# Side-chain replacements in a minibinder against a MEDS domain-containing protein

The target is a MEDS domain-containing protein from *Priestia megaterium*.

Target sequence: DKQFYINNSMSFIKNGLESKQRILIIENMRALPLIKANIDKKFNHKQKESIRLINNFDFYLANGDFYTKTILTHFQEDLSMLKMKIQ

Starting binder sequence: LPKGPGYRIIVKAPYTDAQTDILVSPDVPRKALRHLILSLIEEGLAKKAEVFDKDGELILKAELTKDGEIIYEEN

In silico complex, binder last:
Amino acid sequence: DKQFYINNSMSFIKNGLESKQRILIIENMRALPLIKANIDKKFNHKQKESIRLINNFDFYLANGDFYTKTILTHFQEDLSMLKMKIQ
Amino acid sequence: LPKGPGYRIIVKAPYTDAQTDILVSPDVPRKALRHLILSLIEEGLAKKAEVFDKDGELILKAELTKDGEIIYEEN
């Protein structure tokens, strides 16, 4: 059920934000627009700074082997951001 | 962990207490999840990463020890 999936995804995001966690959502091109539309409705600008949406096309469709570089790049950026704040 | 819409990956940062929650589509193969968490540890981007299935059961874990060894477990 699509509505059930969307509602559970919003609960996942809300729980993560309440725990002061960063949230990544890795989904296909059909699901991401629906998730983004609901995020835009339910969360303010500051909350959305902690939410990242990643298309799993490169992650999943690398011909049965996977390519995780896009996801790793997000974590590398996070580490670089931490180093800049410490300085 | 509570049941969810797909796989959850809990990633602990290498040098702080920061944590990232990743929701992954349930159609992503387990092999891809394994590669991701091992890569996070190997690249120095995490000190621990745990994968939970839709039912909240821990199925994969990768962790860096103080000695620099990678411990990997799967269920």

Every structure and every effect on binding described here comes from computation, not from experiment.

## p.Thr20Asp and p.Lys31Trp

With p.Thr20Asp and p.Lys31Trp, the complex is predicted to form less readily than with the starting binder, which remains the reference. Binder Thr20, on the second strand, originally lies against target Arg22 and Phe75, while Lys31, in the binder's helix, meets target Phe66. The variant cannot be placed reliably, so its contacts are unknown. A carboxylate beside an aromatic ring may be costly, but either replacement could be responsible.

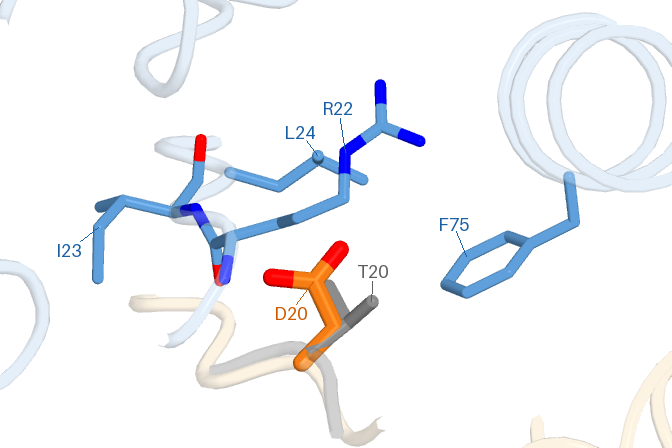
p.Thr20Asp overlaid on the earlier pose, with the old side chain gray, the new one orange, and target Arg22, Ile23, Leu24 and Phe75 blue. Throughout, dashed lines are the polar contacts of just the one model drawn; only those that persist from model to model count as bonds in the text.

## p.Pro5Glu and p.Ser25Asn

Together, p.Pro5Glu and p.Ser25Asn probably make little difference to modelled binding. In the binder's N-terminal loop, Pro5 touches target Tyr5 and Asn8, whereas Glu5 reaches only the tyrosine. Binder Asn25 preserves the backbone hydrogen bond to target Ile26 and adds a bond to Glu27. Small gains and losses may cancel, and neither replacement is kept.

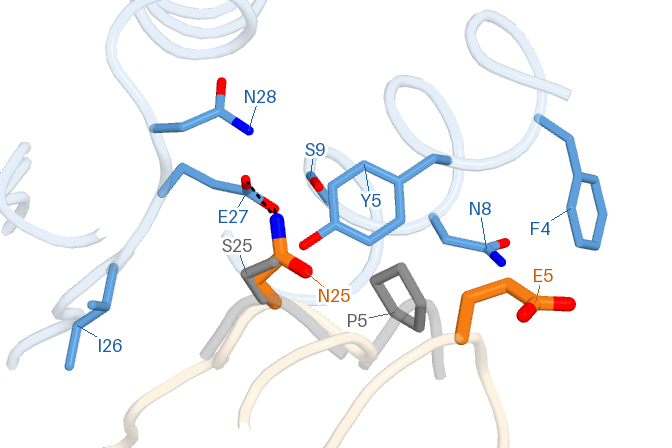
p.Ser25Asn and p.Pro5Glu with target Tyr5, Asn8, Ile26 and Glu27.

## p.Gly6Gln and p.Asp21Glu

The design carrying p.Gly6Gln and p.Asp21Glu has higher predicted affinity and becomes the reference. Binder Gly6 has no steady partner, but Gln6 rests against target Tyr5 and hydrogen-bonds to Ser9. Nearby, binder Leu1 and Pro2 gain contacts as Pro5 loses its own. Binder Glu21 retains the backbone pairing with target Arg22 and Leu24 and adds a hydrogen bond to target Gln21. The greater reach of either side chain could explain the gain.

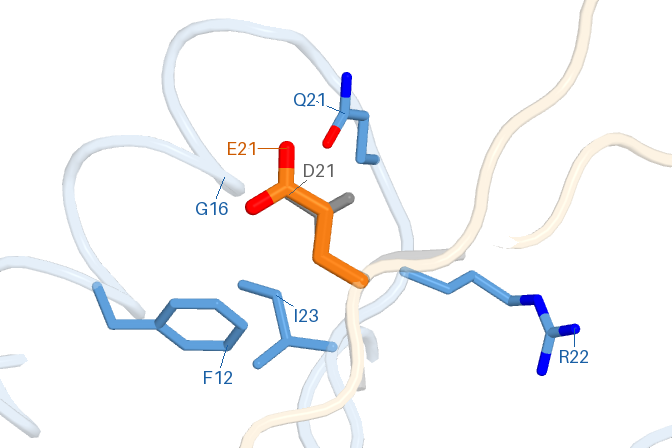
p.Asp21Glu with target Phe12, Gln21 and Arg22.

## p.Leu45Ala

The computed consequence of p.Leu45Ala for complex formation is a gain, and the replacement is kept. Binder Leu45, in a loop, spans Leu72, Phe75 and Gln76 on a target helix, while alanine touches only Phe75. The binder's helix also loses contacts, but its Pro5 and Pro14 find new ones. A smaller side chain may let the binder settle differently, although the contacts do not clearly explain the benefit.

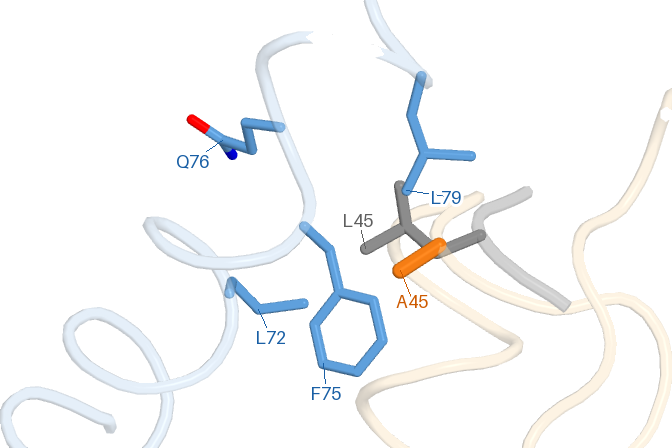
p.Leu45Ala with target Leu72, Phe75, Gln76 and Leu79.

## p.Pro14Ile and p.Glu21Asn

Following p.Pro14Ile and p.Glu21Asn, the binder is expected to bind more strongly, and both replacements pass into the reference. Binder Ile14 gives up the proline's contact with target Leu79. Binder Asn21 touches target Phe12 and hydrogen-bonds to target Gln21, interactions that glutamate lacks in this comparison. The short, neutral amide may fit better beside the aromatic ring, though its contribution is not isolated.

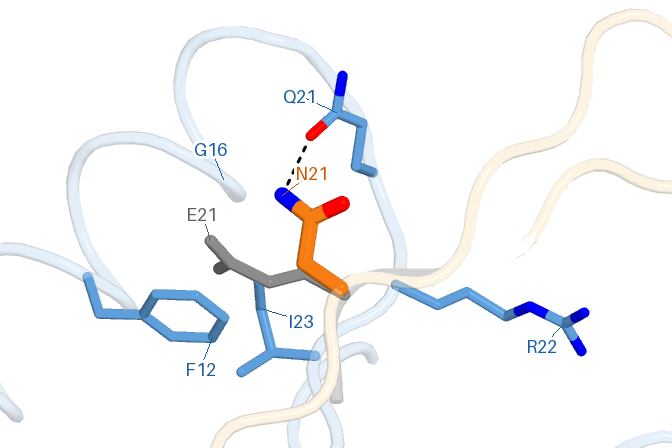
p.Glu21Asn with target Phe12, Gly16 and Gln21.

## p.Tyr15Phe

Upon p.Tyr15Phe, the modelled complex forms far less readily, so tyrosine stays. Binder Tyr15, in a loop, has no steady target contact in the reference. Phenylalanine meets target Met81, Leu82 and Lys85, but the binder shifts and its Leu1 leaves target Lys2, Tyr5 and Ala31. Removing the hydroxyl may draw the ring toward a hydrophobic patch at the expense of the overall fit.

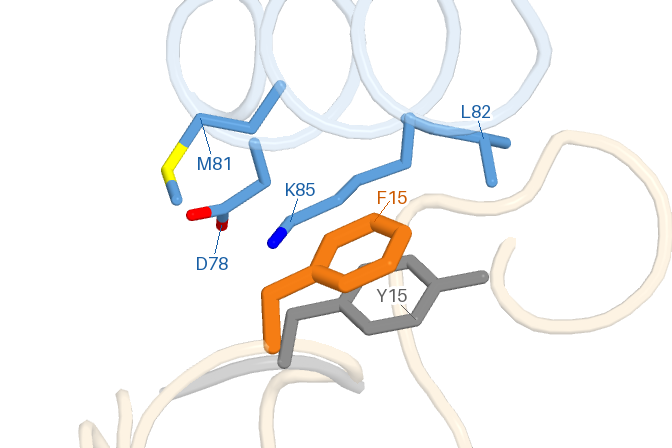
p.Tyr15Phe with target Asp78, Met81, Leu82 and Lys85.

## p.Asn21Gln and p.Pro26Ala

The combination of p.Asn21Gln and p.Pro26Ala is predicted to impair binding and is set aside. Longer by one methylene, binder Gln21 bonds to the backbone of target Phe12 and touches target Ile23, abandoning target Gln21. Binder Ala26 lacks the proline's contact with target Tyr5, and the adjoining binder residues Asp27 and Val28 also lose interactions. Either the redirected amide or a looser loop could account for the loss.

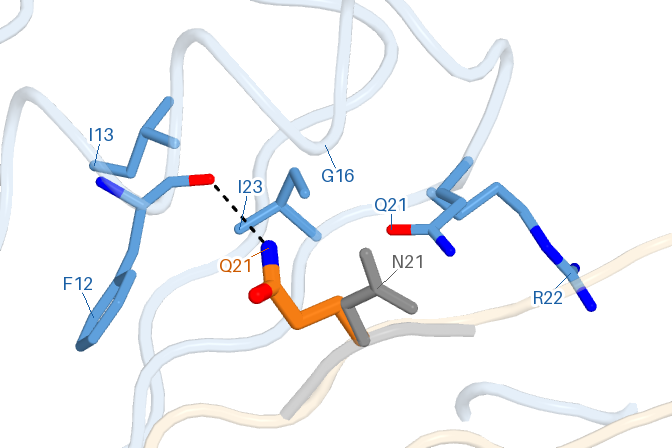
p.Asn21Gln with target Phe12, Gln21 and Ile23.

## p.Leu1Ala and p.Gln6Glu

With p.Leu1Ala and p.Gln6Glu on the binder, computed affinity falls far below that of the reference, which stands. Binder Leu1 lies among target Lys2, Tyr5, Ala31 and Leu34, and alanine holds none of them. Binder Glu6 stays against target Tyr5 but loses the bond to Ser9. Unlike an amide, a carboxylate cannot donate a hydrogen bond, which may matter here alongside the lost packing.

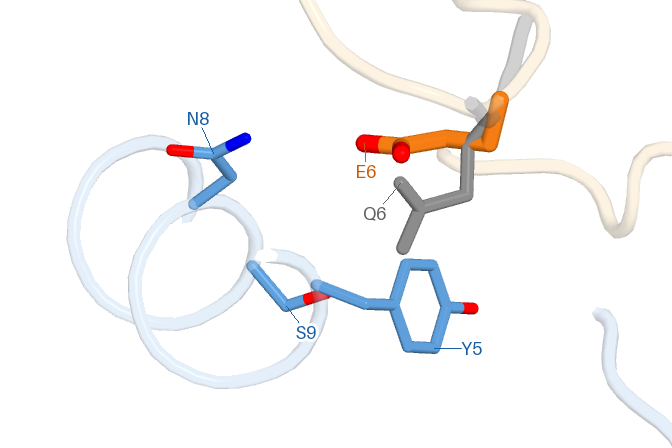
p.Gln6Glu with target Tyr5, Asn8 and Ser9.

## p.Pro2Ile and p.Ile22Arg

For p.Pro2Ile with p.Ile22Arg, the predicted consequence is a large loss in complex formation, and both are discarded. In the reference, binder Pro2 touches target Tyr5, and binder Ile22 sits against Leu24 and Ile26 of the target strand. No trustworthy arrangement emerges for the variant. Placing a charge on that hydrophobic strand face is a plausible cause, but the loop replacement may contribute.

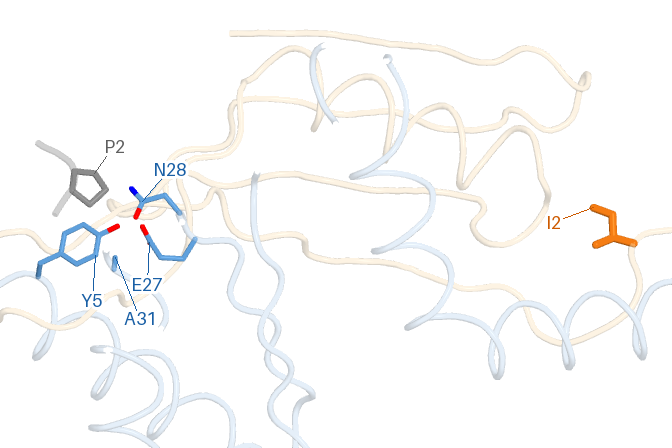
p.Pro2Ile overlaid on the earlier pose, with target Tyr5, Glu27, Asn28 and Ala31.

## p.Ala45Ile

Following p.Ala45Ile, the binder is expected to bind about as strongly as before, and alanine is retained. Isoleucine keeps the contact with target Phe75 and regains Leu72 and Gln76, while binder Glu43 loses target Leu72. Leucine reaches the same partners yet fares worse than alanine, so side-chain shape may matter more than bulk alone.

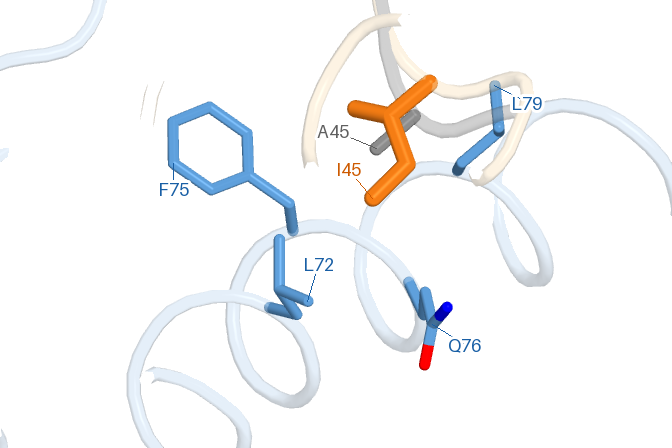
p.Ala45Ile with target Leu72, Phe75, Gln76 and Leu79.

## p.Leu1Ile and p.Glu43Gly

Upon p.Leu1Ile and p.Glu43Gly, the complex is predicted to form about as readily, leaving the reference unchanged. Binder Ile1 loses the leucine's contacts, and Gly43, in the binder's helix, no longer reaches target Leu72. Binder Pro5 meanwhile returns to target Tyr5 and Asn8. The N-terminal loop appears to have alternative ways of resting on this target helix.

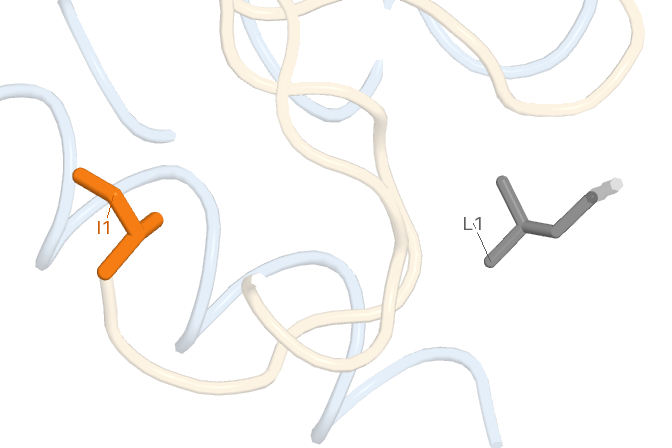
p.Leu1Ile with the old binder overlaid on the new pose and no target residue close enough to draw.

## p.Asn21Pro and p.Ser25Asn

According to the prediction, p.Asn21Pro with p.Ser25Asn severely impairs binding, and the pair is dropped. In the reference, the backbone of binder Asn21 pairs with target Arg22 and Leu24, and that of binder Ser25 with target Ile26. The variant's placement is too uncertain to assign contacts. Proline lacks the backbone NH used in strand pairing and is the likelier cause, since p.Ser25Asn is tolerated in an earlier design.

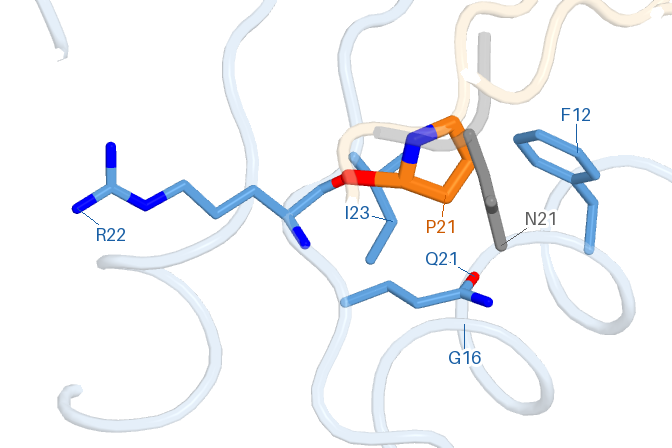
p.Asn21Pro with target Phe12, Gln21, Arg22 and Ile23.

## p.Pro2Arg and p.Asn21Ala

The design with p.Pro2Arg and p.Asn21Ala shows increased computed affinity and becomes the reference. Binder Arg2 only grazes target Asn8, where proline lay against target Tyr5. That tyrosine now meets binder Pro5 and loses binder Leu1. Binder Ala21 gives up the hydrogen bond to target Gln21 but still touches it and Phe12, with the backbone pairing intact. The side-chain bond thus seems dispensable, though the contacts leave the gain unexplained.

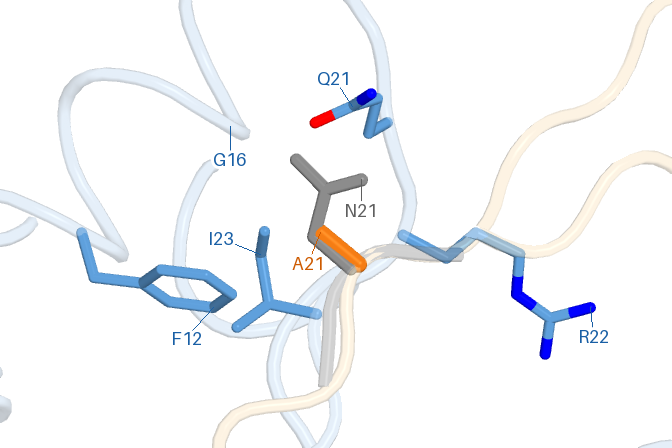
p.Asn21Ala with target Phe12, Gly16 and Gln21.

## p.Ala32Val

The modelled effect of p.Ala32Val on complex formation is negligible, and alanine stays. Ala32, in the binder's helix, just brushes target Tyr60. Valine rests on target Phe66, but binder Pro29 loses its contact with Tyr60, suggesting an even exchange of one aromatic partner for another.

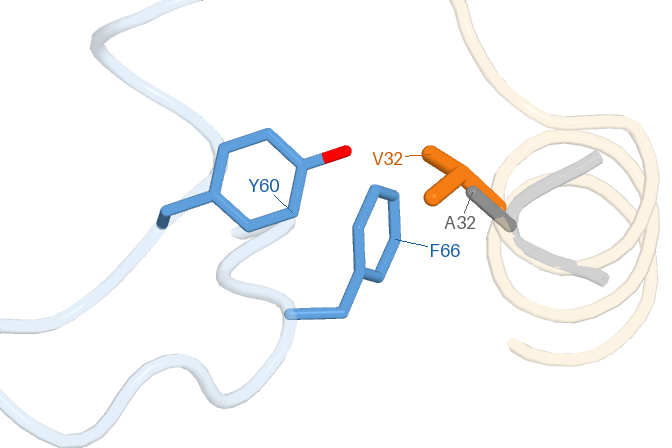
p.Ala32Val with target Tyr60 and Phe66.

## p.Ser25Asn

After p.Ser25Asn alone, the binder is predicted to hold the target about as strongly as before, so serine remains. Both residues touch target Glu27 and make a backbone hydrogen bond with Ile26. Because that bond belongs to the main chain, either small polar side chain presumably serves.

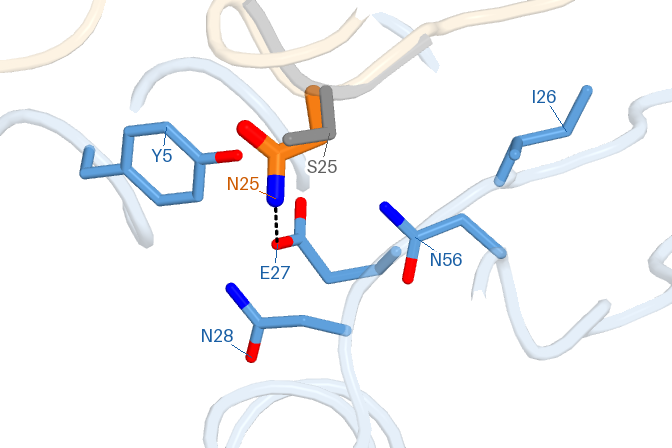
p.Ser25Asn with target Ile26, Glu27 and Asn28.

## p.Arg2Lys and p.Ala21Asn

With p.Arg2Lys and p.Ala21Asn, the computed complex forms about as readily, and neither is adopted. Binder Lys2 loses the arginine's marginal contact with target Asn8. Binder Asn21 restores the hydrogen bond to target Gln21 over the same backbone pairing. This again suggests that the bond adds little, perhaps because its partners must first give up bonds to water.

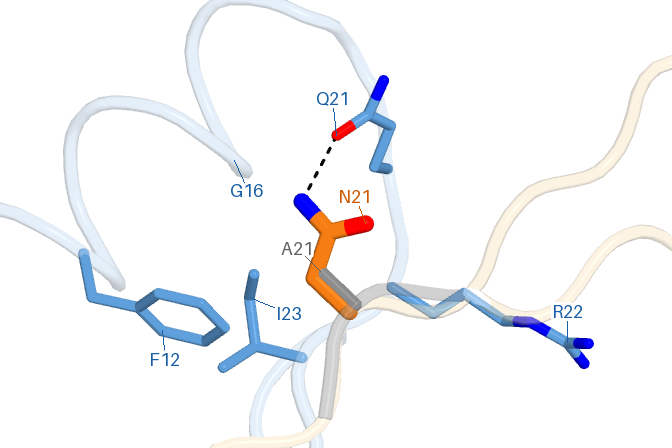
p.Ala21Asn with target Phe12, Gln21 and Arg22.

## p.Gln6Glu and p.Val28Ile

Together, p.Gln6Glu and p.Val28Ile are expected to impair binding, and the reference is kept. Binder Glu6 still touches target Tyr5 but bonds to Asn8 in place of Ser9. Binder Ile28 reaches target Asn56 and Phe59, where valine has no steady partner, while binder Pro5, Ala21 and Val24 lose contacts. Both designs containing Glu6 lose the serine bond and fare worse, which implicates glutamate, although neither tests it alone.

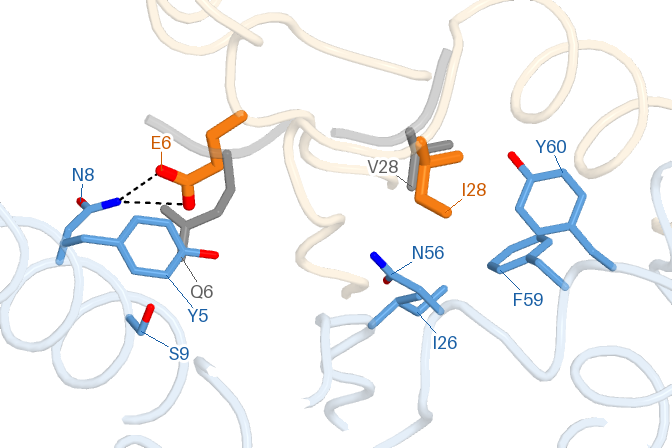
p.Gln6Glu and p.Val28Ile with target Tyr5, Asn8, Ser9, Asn56 and Phe59.

## The final design and what the target favors

The best design combines p.Pro2Arg, p.Gly6Gln, p.Pro14Ile, p.Asp21Ala and p.Leu45Ala. It is predicted to bind far better than the starting binder, and its interface is modelled with confidence.

Final binder sequence: LRKGPQYRIIVKAIYTDAQTAILVSPDVPRKALRHLILSLIEEGAAKKAEVFDKDGELILKAELTKDGEIIYEEN

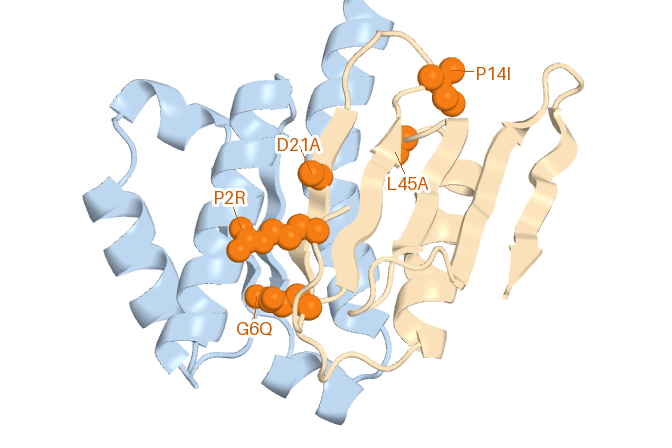
The whole final complex, with the target pale blue, the binder pale orange, and side chains that differ from the start as orange spheres.

The predictions favor a binder that pairs with the target's strand, through backbone hydrogen bonds from binder positions 19, 21, 23 and 25 to target Arg22, Leu24 and Ile26. Uncharged side chains flank this pairing: binder Thr20 meets target Phe75, while binder Ile22, Leu23 and Val24 cover the hydrophobic target strand. Binder position 21 does well with a compact alanine or asparagine, and position 25 accepts serine or asparagine.

At the target's helices, the favored designs place a neutral glutamine at binder position 6 against target Tyr5 and Ser9, and gather binder Val11, Leu40 and Ala45 around target Phe75. Alanine suffices at binder positions 32 and 45, where larger side chains bring no predicted benefit.

The predictions argue most directly against phenylalanine at binder position 15 and leucine at 45. Less certainly, because the evidence comes from paired replacements, they disfavor proline or glutamine at 21, aspartate at 20, arginine at 22 and glutamate at 6.